# Engineering an antibody Fv against a DUF695 domain

A glycine interrupts the bulky side chains along one helix of the target, a DUF695 domain-containing protein from Porphyromonadaceae. That helix, the loop after it and the neighbouring strands formed the site for an antibody Fv.

Target: MKLTDRWFTSISEDEKGNIVFVNGRLELDEFRLSGKLKIRIEIRWSYEADEQGLPTESAGKQIEEIELLIRKAMEKDKLAIMTGNYTGGGTKYWVYYARTERVFGERLNEVLAPYETLPLEIECEVDTDWEEYLDMLSMKDENSI

Starting Fv: VH: QVQLQESGPGLVKPSETLSLTCTVSGFSKFLEYFHWVRQAPGKGLEWLGVIDTDGETSYNTPFTSRLTISVDTSKNQFSLKLSSVTAADTAVYYCAREQYNRSDHWGQGTLVTVSS VL: EIVLTQSPDFQSVTPKEKVTITCRASQSVSKKLHWYQQKPDQSPKLLIKHATYLQSGIPSRFSGSGSGTDFTLTINSLEAEDAATYYCQQFNSYPLTFGQGTKLEIK

Numbering is sequential along each chain and follows no antibody scheme. All structures and binding outcomes were estimated by computation, and none was measured.

In the starting model, VH Phe30 lay against the glycine, target Gly105, while CDR-H3 reached between the helix and the strand carrying target Leu120. VL covered target Ala113 to Thr117. Each mutant was made from, and compared with, the current lead, initially this Fv.

## 1. VH Y100N

The Y100N mutant, modelled with the target, was seemingly a much weaker binder. In CDR-H3, Tyr100 had rested against target Leu120 and Ile122 and hydrogen-bonded to the Leu120 backbone. Asparagine probably offered too little nonpolar surface, but the mutant could not be placed reliably enough to tell.

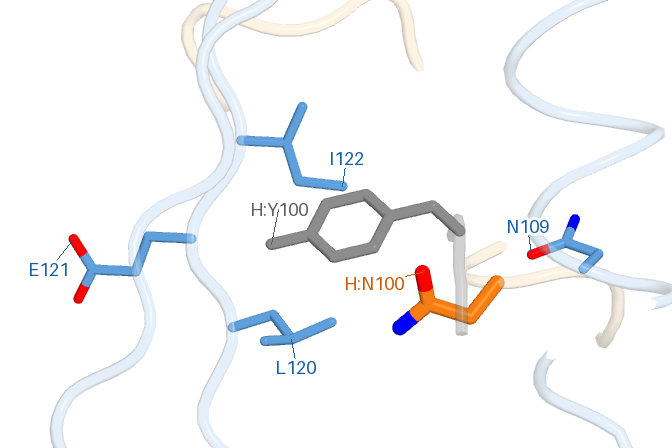
VH Y100N, laid onto the earlier pose, with the old side chain gray, the new one orange, and target Asn109, Leu120 and Ile122 blue. These views use one predicted model apiece and draw its polar contacts as dashes; the text goes by what most predictions agree on, which may be fewer bonds.

## 2. VH N101Y

For the N101Y mutant, predicted affinity improved greatly. In CDR-H3, Asn101 had touched target Leu112 and made two hydrogen bonds, one through its own backbone to target Asn109 and one to the backbone of target Leu118. Tyrosine kept these and added packing against target Leu108, Thr117, Leu118 and Leu120, apparently filling a leucine-lined hollow.

Nearby, VH Tyr100 shifted onto target Gly105 and Glu106, and the VH Leu31 backbone gained a hydrogen bond to target Glu101. Despite losses, including the salt bridge between VH Asp52 and target Arg102, this mutant became the current lead.

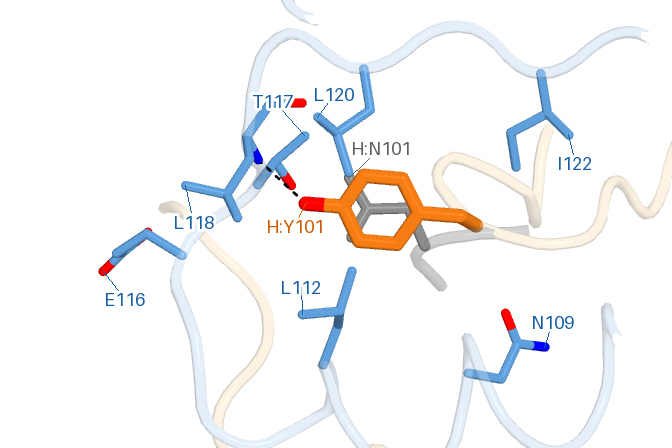
VH N101Y among target Asn109, Leu112, Leu118 and Leu120.

## 3. VH Y100P

Y100P was worth a look because it impaired predicted binding. Proline kept tyrosine's contact with target Gly105 but lost that with Glu106, suggesting that its small ring covered too little of the helix.

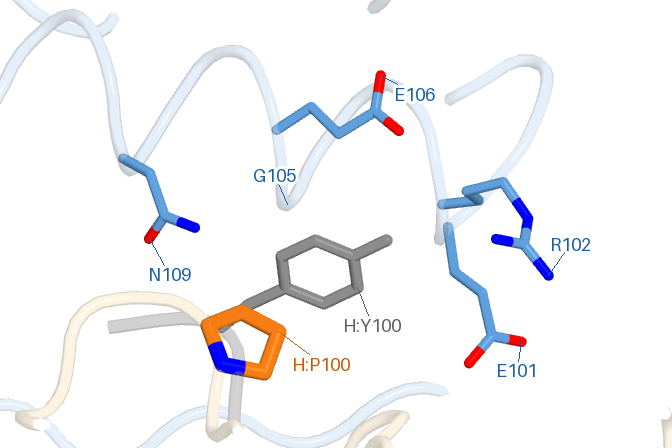
VH Y100P beside target Gly105, Glu106 and Asn109.

## 4. VH R102I

R102I left predicted affinity far below that of the current lead. In CDR-H3, Arg102 had hydrogen-bonded to the backbone of target Leu120, whereas isoleucine, whose side chain cannot donate such a bond, only grazed target Asn109 and Thr117. VH Tyr101 also lost its packing against target Leu118, so arginine may have helped seat its neighbour.

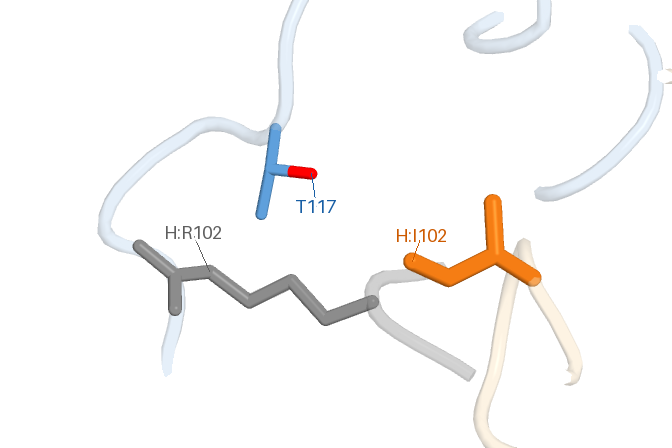
VH R102I near target Thr117, with the old binder laid onto the new pose.

## 5. VH L31I

With L31I, predicted binding held steady. Both isomers at this CDR-H1 position touched target Glu101 and hydrogen-bonded to it through their backbone, an interaction that presumably depended little on side-chain branching. The current lead kept leucine.

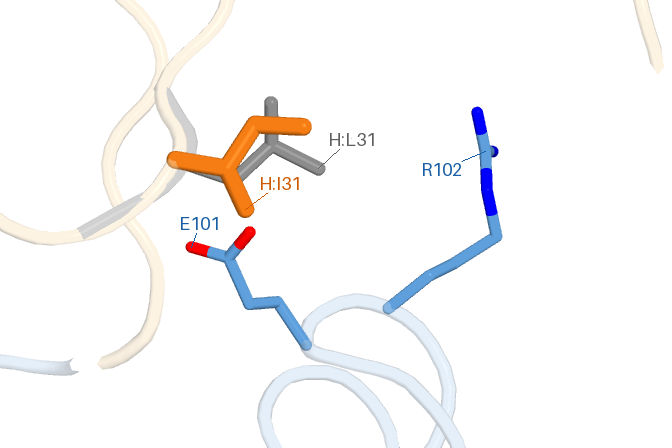
VH L31I beside target Glu101 and Arg102.

## 6. VL S56N

Modelled in the complex, the S56N mutant appeared to be a weaker binder. In CDR-L2, Ser56 had hydrogen-bonded to target Glu116 and Thr117. Asparagine preserved the bonds to Thr117 but merely rested against Glu116. The short hydroxyl was probably better placed to meet that carboxylate.

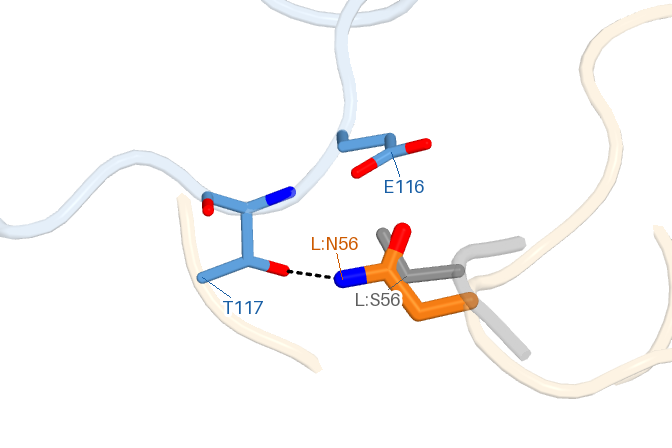
VL S56N beside target Glu116 and Thr117.

## 7. VH Y100R

For the Y100R mutant, computed affinity declined steeply. Tyrosine had covered target Gly105 and Glu106, and a flexible, charged chain may have been a poor substitute for its ring. No dependable model of the complex emerged to show arginine's contacts.

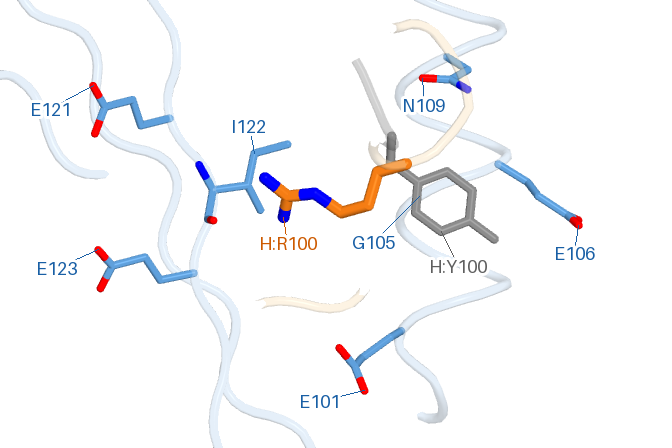
VH Y100R, laid onto the earlier pose, near target Gly105, Glu106 and Ile122.

## 8. VL Y53V

Y53V merited attention because it severely impaired predicted binding. In CDR-L2, Tyr53 had lain against target Ala113 and Pro114. Aromatic rings stack well on proline, and valine was plausibly too short to replace that contact, although the mutant's placement was uncertain.

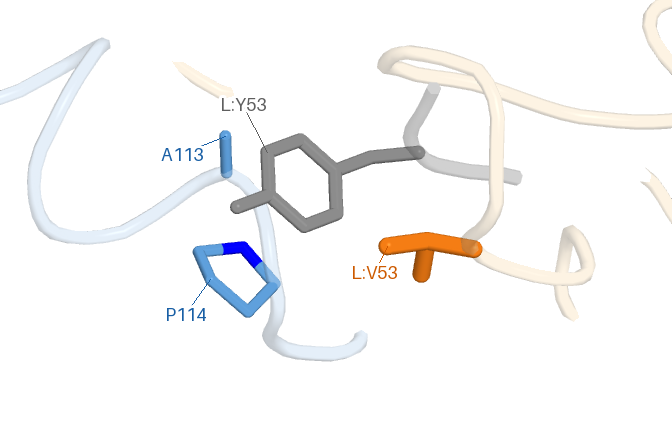
VL Y53V near target Ala113 and Pro114.

## 9. VH Y101I

Y101I diminished predicted affinity relative to the current lead. Isoleucine kept the backbone bond to target Asn109 but packed against only Leu112 and Leu120, and it lost the bond to Leu118. The bond from VH Arg102 to target Leu120 also disappeared. Hydrophobicity alone seemed insufficient here.

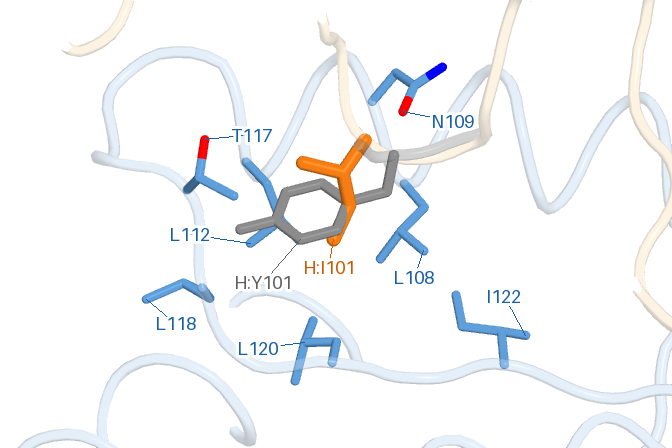
VH Y101I among target Leu108, Leu112, Leu118 and Leu120.

## 10. VH Y101V

With Y101V, modelled binding weakened. Valine touched target Leu108, Leu120 and Ile122 but missed Leu112, Thr117 and Leu118, and VH Arg102 again lost its hydrogen bond. Both branched replacements suggested that tyrosine's reach and hydroxyl mattered.

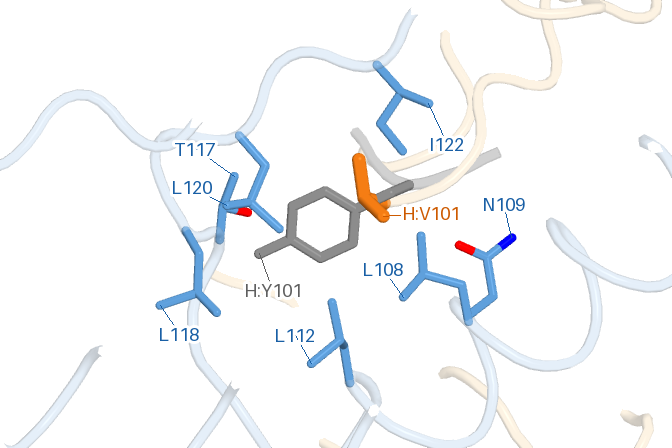
VH Y101V among target Leu108, Leu112, Leu120 and Ile122.

## 11. VH F30K

The modelled F30K mutant was seemingly a far weaker binder. In CDR-H1, Phe30 had bridged helix and strands, contacting target Ile41, Glu101, Gly105, Ile122, Glu123 and Cys124. Lysine retained only Ile122, and VH Tyr101 slipped from target Leu112 and Thr117. Despite its flanking glutamates, this patch apparently preferred a nonpolar ring to a positive charge.

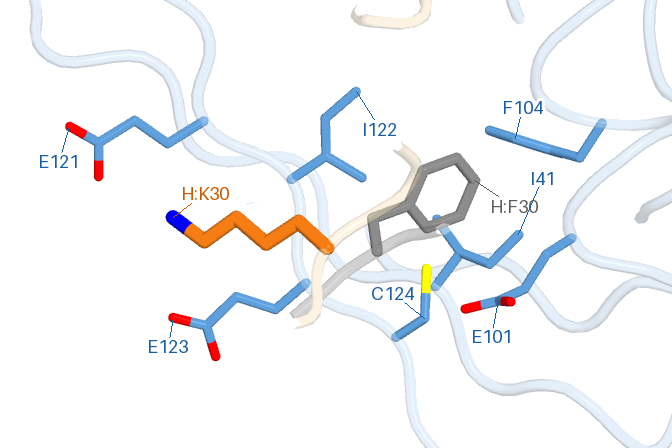
VH F30K near target Ile41, Glu101, Ile122 and Cys124.

## 12. VH Y100W

For the Y100W mutant, predicted affinity declined. Tryptophan kept the contacts with target Gly105 and Glu106 and added Asn109. However, VH Tyr101 lost packing against target Thr117 and Leu118 while gaining a bond to the Leu120 backbone, and VL Ser56 lost its bond to target Glu116. The larger ring may have unsettled the rest of the interface.

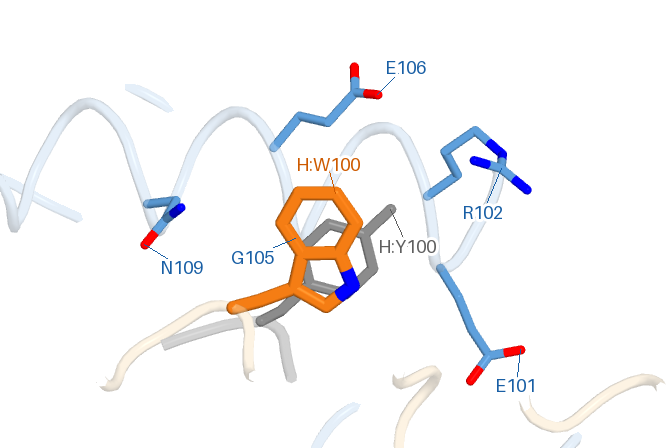
VH Y100W beside target Gly105, Glu106 and Asn109.

## 13. VH D54H

D54H was worth a look because it improved predicted binding. In CDR-H2, Asp54 had held a negative charge close to target Glu101. Histidine hydrogen-bonded to that glutamate instead, probably turning a repulsion into an attraction. This mutant, carrying both N101Y and D54H, became the current lead.

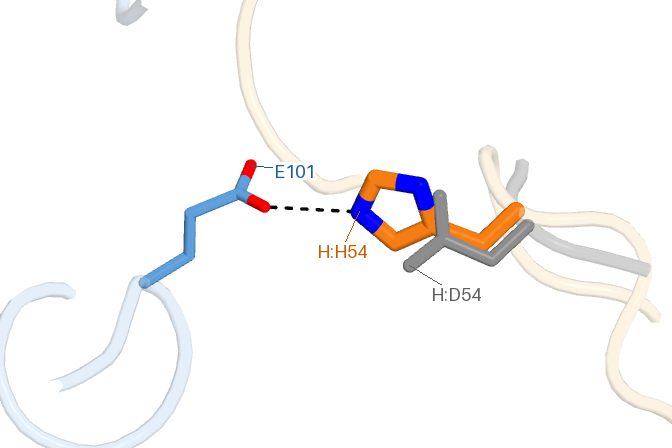
VH D54H beside target Glu101.

## 14. VH L31I

Repeated in the new background, L31I roughly retained the predicted affinity of the current lead. Isoleucine preserved the backbone bond and packing with target Glu101 but lost leucine's contact with target Arg102, which apparently contributed little. Leucine again stayed.

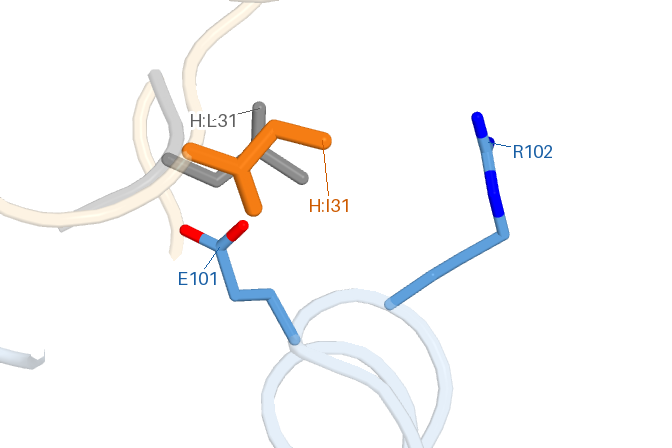
VH L31I near target Glu101 and Arg102.

## 15. VH Y100L

With Y100L, predicted binding weakened sharply. Leucine touched target Gly105 but lost Glu106, and VH Phe30 lost target Glu123. Proline had made the same lone contact at a smaller cost, so the contacts did not fully explain the size of this decline.

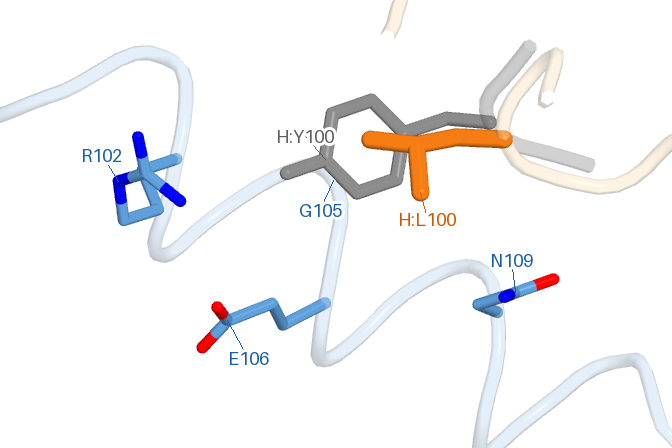
VH Y100L beside target Gly105, Glu106 and Asn109.

## 16. VH F30I

In the modelled complex, the F30I mutant appeared to bind much more weakly. Isoleucine held target Ile122 and Glu123 but lost Ile41, Glu101, Gly105 and Cys124. VH Lys29 gained a salt bridge to target Glu123 while losing its backbone-to-backbone bond with Cys124. Like lysine, isoleucine seemed unable to span the patch that phenylalanine had covered.

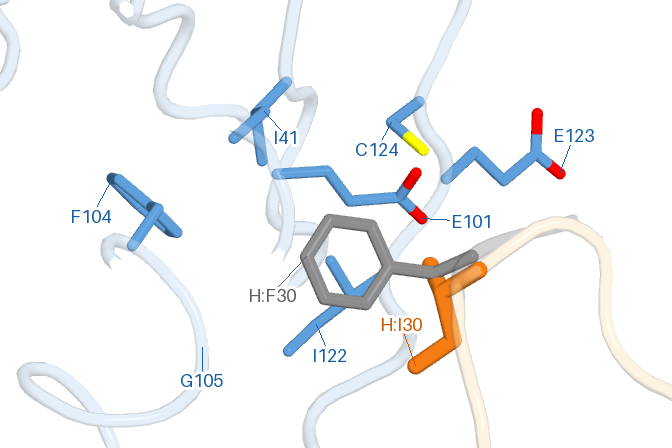
VH F30I near target Ile41, Ile122, Glu123 and Cys124.

## 17. VL Y53R

For the Y53R mutant, computed affinity declined. Arginine still touched target Ala113 and added a hydrogen bond to its backbone, but lost Pro114. VL His50 also left target Ala113, and VL Ser56 lost bonds to target Glu116 and the Thr117 backbone. As with valine, removing the ring probably loosened the fit of VL on this loop.

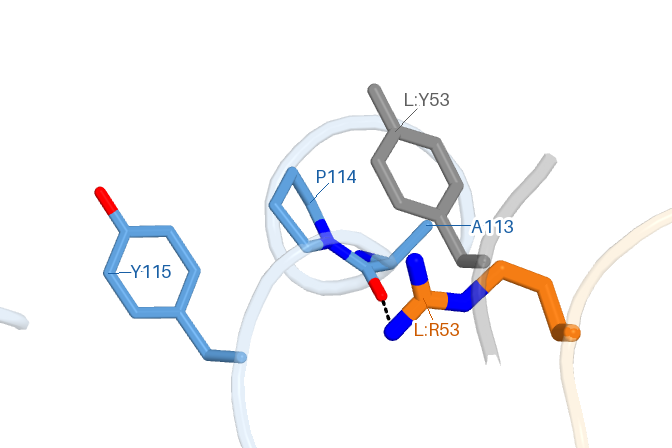
VL Y53R beside target Ala113, Pro114 and Tyr115.

## The final design and the target's preferences

The best design carried VH N101Y and D54H and was predicted to bind far better than the starting Fv, through a confidently modelled interface.

Final Fv: VH: QVQLQESGPGLVKPSETLSLTCTVSGFSKFLEYFHWVRQAPGKGLEWLGVIDTHGETSYNTPFTSRLTISVDTSKNQFSLKLSSVTAADTAVYYCAREQYYRSDHWGQGTLVTVSS VL: EIVLTQSPDFQSVTPKEKVTITCRASQSVSKKLHWYQQKPDQSPKLLIKHATYLQSGIPSRFSGSGSGTDFTLTINSLEAEDAATYYCQQFNSYPLTFGQGTKLEIK

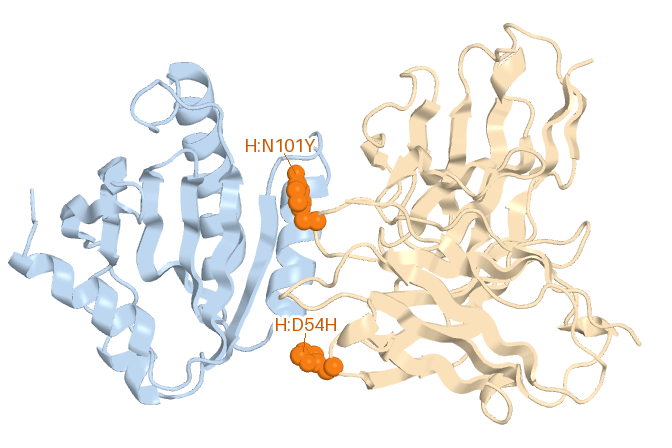
The final complex, with the target pale blue, the binder pale orange, and the side chains introduced by VH N101Y and D54H as orange spheres.

The predictions favored four aromatic side chains. VH Tyr101 filled the hollow among target Leu108, Leu112, Leu118 and Leu120 while hydrogen-bonding to the loop backbone. VH Phe30 spanned helix and strands, beside the backbone pairing of VH Lys29 with target Cys124. VH Tyr100 covered target Gly105 and Glu106, and VL Tyr53 lay on target Ala113 and Pro114.

Around these, the predictions favored hydrogen-bond donors: histidine at VH 54 facing target Glu101, and a small serine at VL 56 facing target Glu116 and Thr117. Arginine was strongly preferred to isoleucine at VH 102, although its bond to target Leu120 was not among the final model's contacts. VH 31 accepted leucine or isoleucine.

The predictions argued against an acidic side chain beside target Glu101, aliphatic or charged replacements for the aromatic rings, and the extra bulk of tryptophan at VH 100.